# Designing a nanobody against a sporulation and cell division repeat protein

The target is a sporulation and cell division repeat protein from Enterobacterales, possibly a single domain of it.

Target sequence: MEPPKPKVEAPPAPKPEPKPVVEEKAAPTGKAYVVQLGALKNADKVNEIVGKLRGAGYRVYTSPSTPVQGKITRILVGPDASKDKLKGSLGELKQLSGLSGVVMGYTPN

Starting nanobody, numbered sequentially along the chain: QVQLQESGGGLVQAGGSLRLSCAASRSIRNISIWNWYRQPPGMQRELVATIDSDGLILYADSVKGRFTISRDRARNTVYLQMNSLKPEDTGVYYCNALYDYGDSGDIYQYWGQGTQVTVSS

Co-folded model of the target and the binder:
Amino acid sequence: MEPPKPKVEAPPAPKPEPKPVVEEKAAPTGKAYVVQLGALKNADKVNEIVGKLRGAGYRVYTSPSTPVQGKITRILVGPDASKDKLKGSLGELKQLSGLSGVVMGYTPN
Amino acid sequence: QVQLQESGGGLVQAGGSLRLSCAASRSIRNISIWNWYRQPPGMQRELVATIDSDGLILYADSVKGRFTISRDRARNTVYLQMNSLKPEDTGVYYCNALYDYGDSGDIYQYWGQGTQVTVSS
Repeated sequence: MEPPKPKVEAPPAPKPEPKPVVEEKAAPTGKAYVVQLGALKNADKVNEIVGKLRGAGYRVYTSPSTPVQGKITRILVGPDASKDKLKGSLGELKQLSGLSGVVMGYTPN
Repeated sequence: QVQLQESGGGLVQAGGSLRLSCAASRSIRNISIWNWYRQPPGMQRELVATIDSDGLILYADSVKGRFTISRDRARNTVYLQMNSLKPEDTGVYYCNALYDYGDSGDIYQYWGQGTQVTVSS
């Protein structure tokens, strides 16, 4: 007796358009935060950490955007409008990456 | 051998401005990250501002909008322009630079001696 096969023919329809023009206030665009998680020269390790963090659902990017072996690459988590949310994530970020991060203000250009 | 020397600290009234400078004693072509830290009285050192060679700039939330970090590669100098100063900005300000050697695996750090900033109310 075999379990039934999965039935993944069609992906779910995308959704929705915009809701509500009744929003009174847009999210603040000039205030954003990131976690500066760490700096490494090992490009493979950077890519491994980025992969783990993204797999756990974090928005992660690097500066420079392409890690180069032997060059310093910074790993950043965010941006996010909520400083408290990022601070609450520091423990899990440390467990996943081995790095202790610091929350910093990010000013988009 | 790289040495960093801060200058521009001093006593200033609240609302005033200061410009800190950090000069390297040698060419700094390989400095990837410049940092400004500060240590308020009786507190631990905290990161204030950072700039890297790709142009990423970050500020501590407490100084964002008031402080500006910049660099002059030709002069081997990084600056911190501090406007709208508050008494809580009082502390010793340290310049810090992270240096790479290609594939060595080590990230070298250089620290300045610190410059005192005192903001009176």

All structures and binding effects described here are computed predictions that only experiments could confirm.

## 1. Ile33 to Val, Gly105 to Leu, Ile107 to Val

In the binder's CDR1, Ile33 rests against target Arg74. In CDR3, Gly105 grazes target Lys41, while Ile107 packs against Ala39, Lys41 and Ile72.

The variant outperforms the starting design in silico and becomes the current lead. Val33 keeps the Arg74 contact, Val107 meets target Leu40, Lys41 and Ile72, and Leu105 reaches Lys41, Asn42 and Gln69. Leucine plausibly covers loop surface that glycine cannot, although no edit is tested alone.

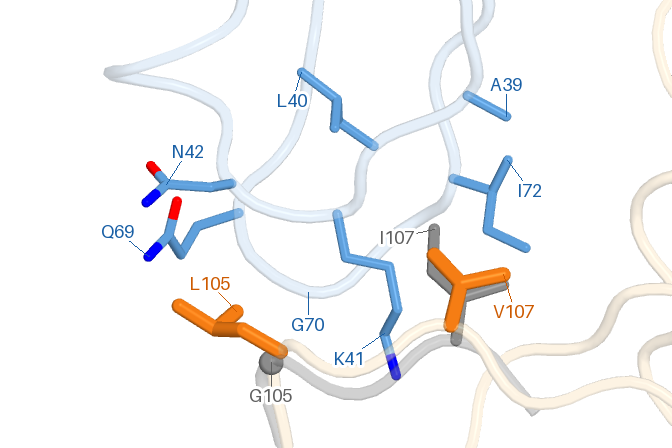
Ile107 to Val and Gly105 to Leu near target Leu40, Lys41 and Gln69, with old side chains gray, new ones orange and target residues blue. Here and below, any dashes link polar atoms that lie close in one sampled model; the description keeps to bonds found in a majority of the models.

## 2. Leu98 to Phe, Tyr101 to Glu, Tyr110 to Asp

Within CDR3, Leu98 brushes target Ala39 and Ile72, Tyr101 lies against target Pro3 and Lys5, and Tyr110 has no lasting contact.

Together these edits are predicted to be very harmful, leaving no reliable binding pose. Lost aromatic packing or crowding at position 98 could be responsible.

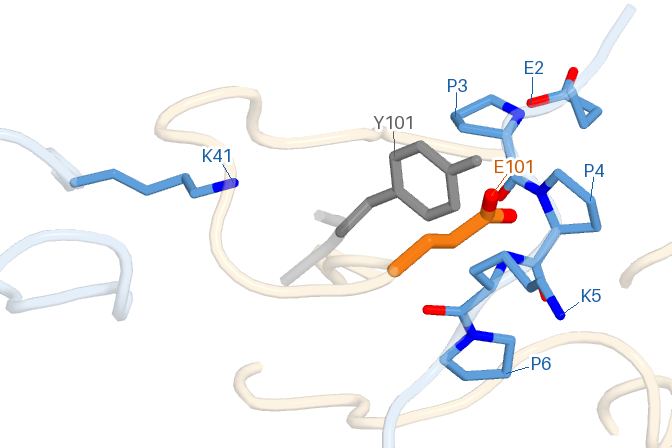
Tyr101 to Glu, overlaid on the earlier pose near target Pro3 and Lys5.

## 3. Gly102 to Asp

Gly102, in CDR3, makes no consistent contact with the target.

This edit is predicted to be helpful and joins the current lead. Asp102 also lacks a stable partner, so contacts do not explain the gain.

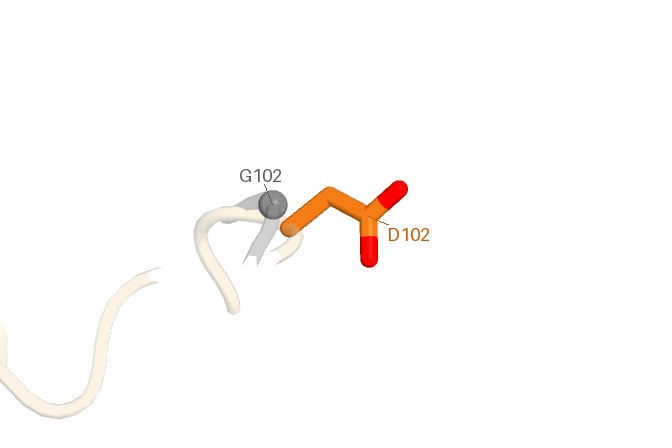
Gly102 to Asp, with no target residue near enough to draw.

## 4. Asp52 to Tyr, Leu98 to Met, Tyr108 to Asn

Asp52 in CDR2 hydrogen-bonds to target Ser63 and forms a salt bridge with Arg74. In CDR3, Leu98 skims the target and Tyr108 has no regular partner.

The variant badly underperforms in silico and cannot be placed with confidence. Tyrosine cannot supply the charge that pairs with Arg74, making position 52 the likeliest suspect.

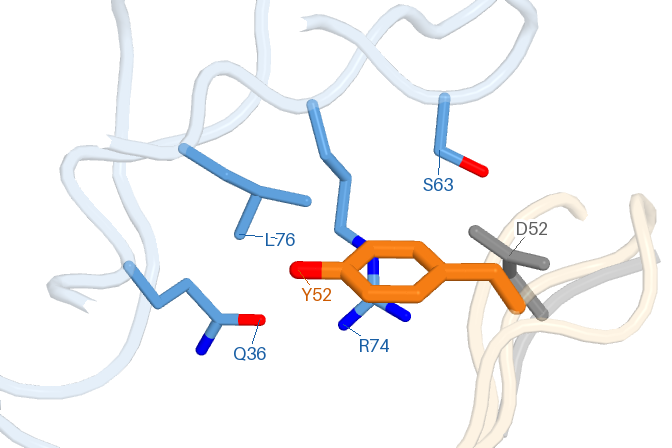
Asp52 to Tyr, overlaid on the earlier pose near target Ser63 and Arg74.

## 5. Val33 to Glu, Ile57 to Met, Tyr99 to Asp

Val33 packs against target Arg74. Ile57 in CDR2 lightly touches target Gly105 and Thr107, and Tyr99 in CDR3 grazes Ile72.

The combination is predicted to be severely harmful, and no dependable pose emerges. Glutamate might seem a natural partner for arginine, but binder Asp52 already fills that role, and another nearby acid may be unwelcome.

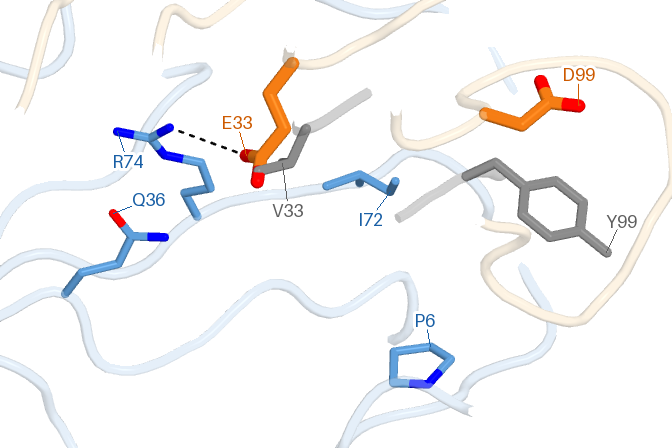
Val33 to Glu and Tyr99 to Asp near target Ile72 and Arg74.

## 6. Ser32 to Tyr

Ser32 in CDR1 sits against target Ile72.

With tyrosine here, the design underperforms the current lead in silico. The ring retains Ile72 and also reaches target Pro64, so more contact need not mean improvement. Its bulk may fit poorly between these loop residues.

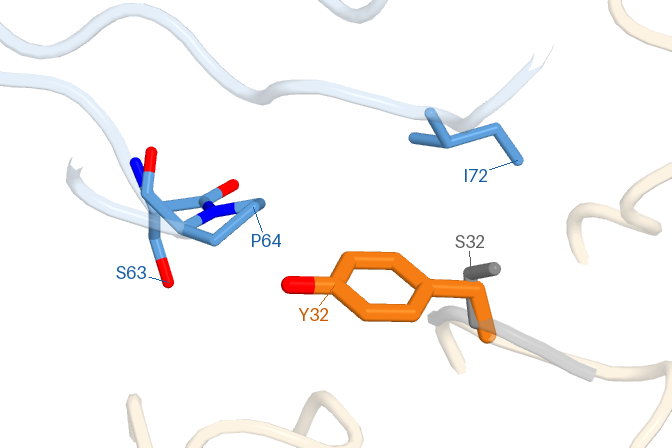
Ser32 to Tyr near target Pro64 and Ile72.

## 7. Asp52 to Thr, Asp54 to Tyr, Ser104 to Arg

Asp52 pairs with target Arg74, and its CDR2 neighbour Asp54 rests on Pro64. Ser104 in CDR3 has a backbone hydrogen bond to target Lys41.

This set is predicted to be highly harmful, with no credible pose. The salt-bridging acid is again removed, and the new arginine may be repelled by Lys41.

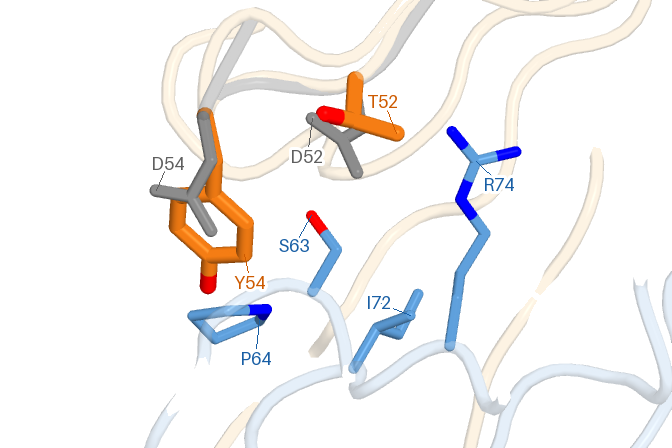
Asp54 to Tyr and Asp52 to Thr, overlaid on the earlier pose near target Pro64 and Arg74.

## 8. Ile51 to Thr, Leu56 to Tyr, Gln109 to Asn

In CDR2, Ile51 just reaches target Arg74, while Leu56 nestles among Ser63, Leu76 and Tyr106. Gln109 in CDR3 has no persistent contact.

In silico, the variant underperforms by a wide margin and its placement is uncertain. The strand surface that accommodates leucine may lack room for tyrosine.

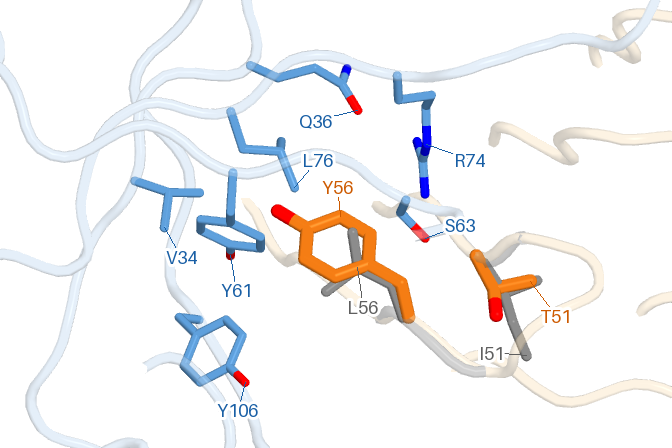
Leu56 to Tyr and Ile51 to Thr, overlaid on the earlier pose near target Arg74, Leu76 and Tyr106.

## 9. Ser32 to Gly, Val33 to Thr

These CDR1 residues contact target Ile72 and Arg74, respectively.

Though modest, the edits are predicted to be very harmful and yield no trustworthy pose. Glycine may loosen the loop, while threonine puts a hydroxyl where valine offers a nonpolar methyl group.

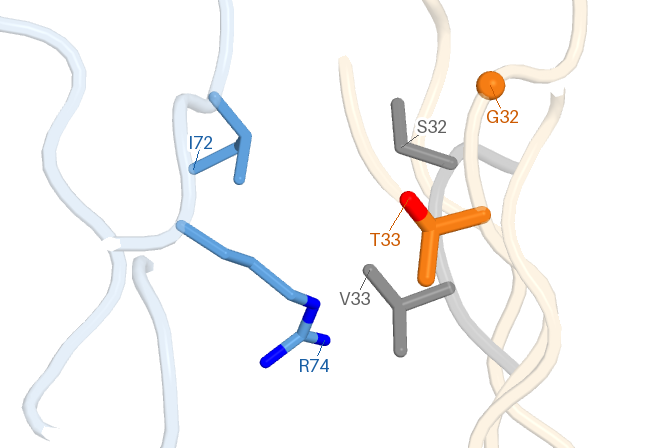
Val33 to Thr and Ser32 to Gly near target Ile72 and Arg74.

## 10. Ser32 to Tyr, Leu58 to Tyr

Ser32 adjoins target Ile72, and Leu58 in CDR2 packs against target Val34, Gln36, Met104 and Tyr106.

The pair heavily underperforms in silico, without a well-defined pose. Tyr32 alone costs less in step 6, which suggests that Tyr58 adds damage, perhaps by overfilling this largely hydrophobic patch.

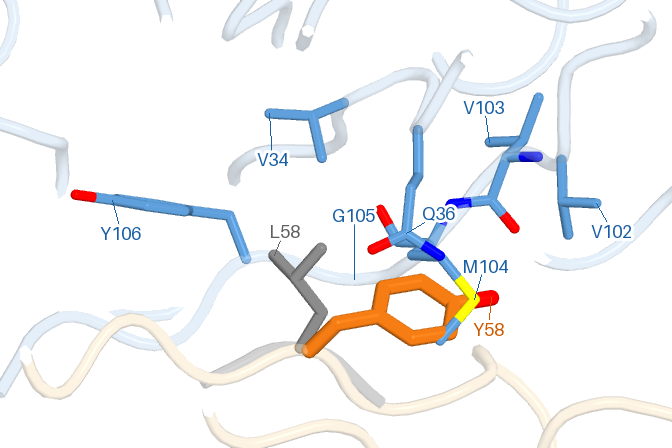
Leu58 to Tyr, overlaid on the earlier pose near target Val34, Met104 and Tyr106.

## 11. Leu105 to Gly, Val107 to Thr, Gln109 to Glu

Binder Leu105 covers target Lys41, Asn42 and Gln69, and Val107 meets Leu40, Lys41 and Ile72. Gln109 has no settled partner.

These edits are predicted to be strongly harmful, and no convincing pose remains. Reduced nonpolar packing around Lys41 is a plausible cause, though Glu109 may contribute.

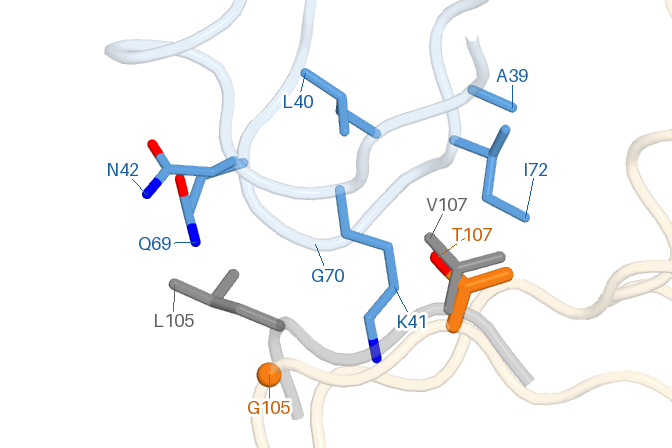
Val107 to Thr and Leu105 to Gly near target Leu40, Lys41 and Ile72.

## 12. Thr50 to Tyr, Leu98 to Tyr

Thr50 in CDR2 hydrogen-bonds to target Arg74, while Leu98 lies at the fringe of Ala39 and Ile72.

The variant greatly underperforms in silico and finds no reliable pose. A large ring at position 50 probably disrupts the close polar fit around Arg74, but Tyr98 could also interfere.

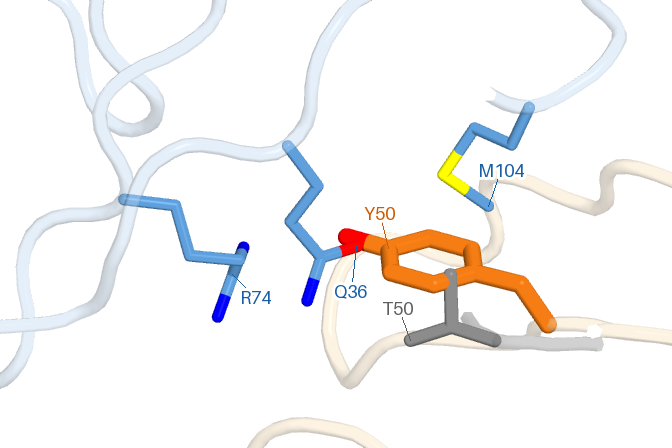
Thr50 to Tyr near target Gln36, Arg74 and Met104.

## 13. Ile51 to Leu, Asp54 to Val

Ile51 has a glancing contact with target Arg74, and Asp54 leans on Pro64.

The edits are predicted to be harmless but bring no clear gain, so the current lead stays. Both contacts persist, and hydrogen bonds involving backbone appear from binder Leu56 to target Arg74 and from binder Lys64 to target Tyr106. Position 54 apparently does not need its charge.

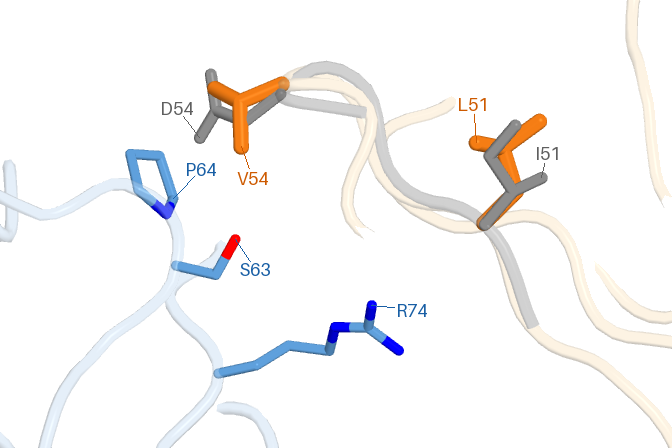
Asp54 to Val and Ile51 to Leu near target Pro64 and Arg74.

## 14. Gln109 to Trp

Binder Gln109 does not steadily engage the target.

Tryptophan alone is predicted to be very harmful, leaving the pose unresolved. Contacts offer no explanation, though the large ring might disturb the shape of CDR3.

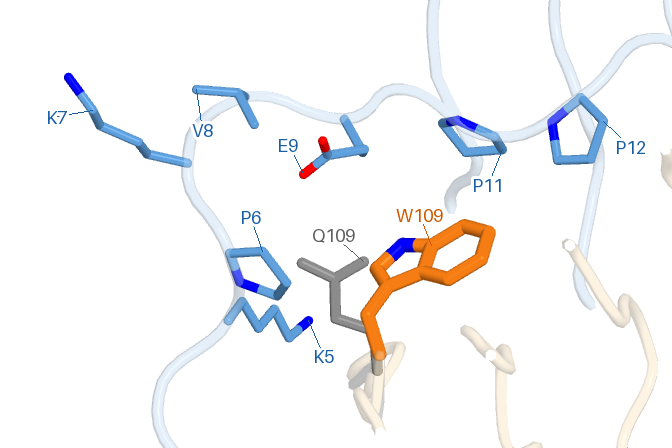
Gln109 to Trp near target Lys5, Pro6 and Val8.

## 15. Gly55 to Ile, Asp106 to Asn

Gly55 in CDR2 has no stable contact, and Asp106 in CDR3 makes a backbone hydrogen bond to target Lys41.

This variant underperforms sharply in silico. The pose shifts, Ile55 grazes target Asn109, and Asn106 keeps the backbone bond. Target Lys41 gains a salt bridge with binder Asp102 but loses its backbone bond with Tyr101. Isoleucine may strain a turn suited to glycine, or the lost charge may matter.

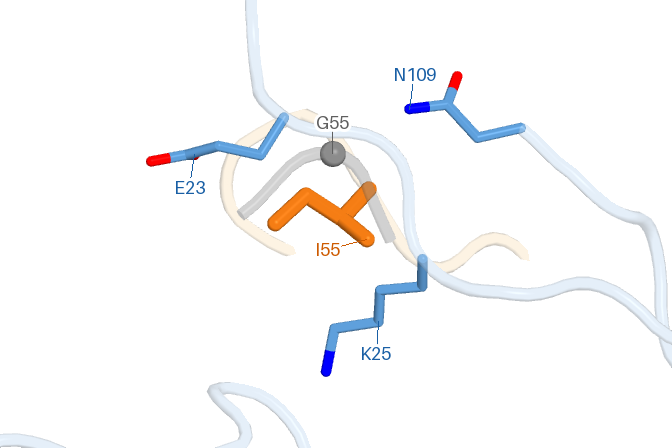
Gly55 to Ile near target Glu23, Lys25 and Asn109.

## 16. Tyr99 to Ser, Tyr108 to Asp

In CDR3, Tyr99 brushes target Ile72, while Tyr108 has no consistent contact.

The pair is predicted to be helpful and enters the current lead. Ser99 lightly touches target Lys41 and Ile72, and Asp108 remains unpartnered. As the pose shifts, binder Asp100 packs against Lys41, and Asp102 forms a salt bridge and a backbone bond with it. Binder Tyr101 loses its bond to Lys41, and Tyr59 leaves target Thr107. Shedding bulk may let CDR3 settle around the lysine, but the salt bridge also appears in step 15 and cannot alone guarantee a gain.

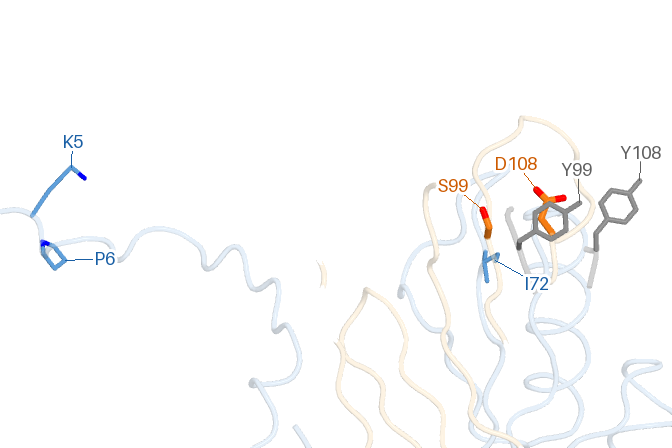
Tyr99 to Ser and Tyr108 to Asp near target Lys5, Pro6 and Ile72.

## 17. Ser32 to Ala

Binder Ser32 now only skims target Ile72.

Alanine is predicted to be harmless, with no clear advantage, and is not retained. It packs against Ile72, suggesting that a small side chain suffices without a hydroxyl.

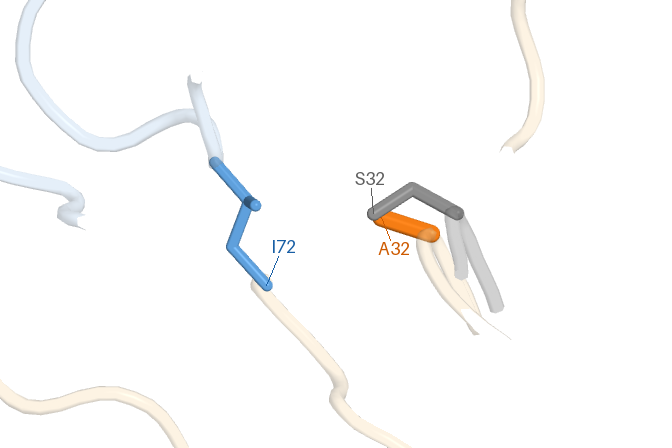
Ser32 to Ala beside target Ile72.

## The resulting design and what the target wants

The best design comes from step 16 and carries Val33, Ser99, Asp102, Leu105, Val107 and Asp108. It far outperforms the starting nanobody in silico, with a confidently predicted interface.

Final sequence: QVQLQESGGGLVQAGGSLRLSCAASRSIRNISVWNWYRQPPGMQRELVATIDSDGLILYADSVKGRFTISRDRARNTVYLQMNSLKPEDTGVYYCNALSDYDDSLDVDQYWGQGTQVTVSS

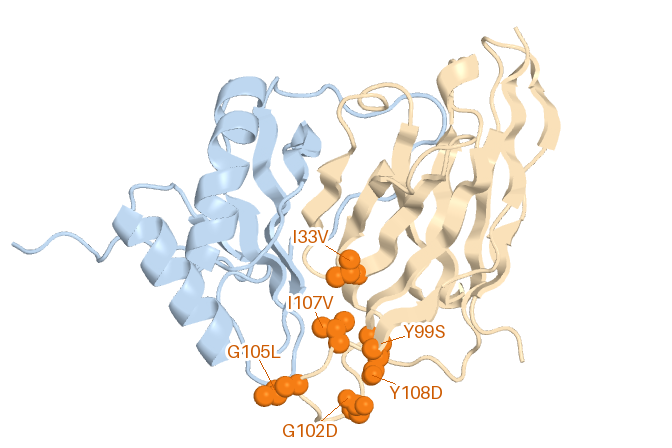
The final complex, with the target pale blue, the binder pale orange and side chains that differ from the start as orange spheres.

Along the target's strands, the predictions favor a compact setting for Arg74: an acid at binder position 52, a small hydrogen-bonding residue at 50 and a nonpolar one at 33. Leucines at binder positions 47, 56 and 58 cover the surface around target Val34, Leu76 and Met104. Binder Tyr59 pairs backbones with target Gly105, and Asp61 engages target Tyr33 and Lys83. These last two binder residues and Leu47 are never varied.

Around target Lys41 and Ile72, the predictions favor a CDR3 combining acids at 100 and 102, aliphatic side chains at 105 and 107, and backbone hydrogen bonds from 102, 104 and 106. Position 32 appears best served by serine or alanine, while 51 and 54 tolerate some change.

The predictions disfavor bulky aromatics at binder positions 32 and 109. With less certainty, because the edits come in groups, they also disfavor tyrosine at 50, 56 or 58, polar residues at 33 or 107, replacing Gly55 or Leu98, and losing the acid at 52.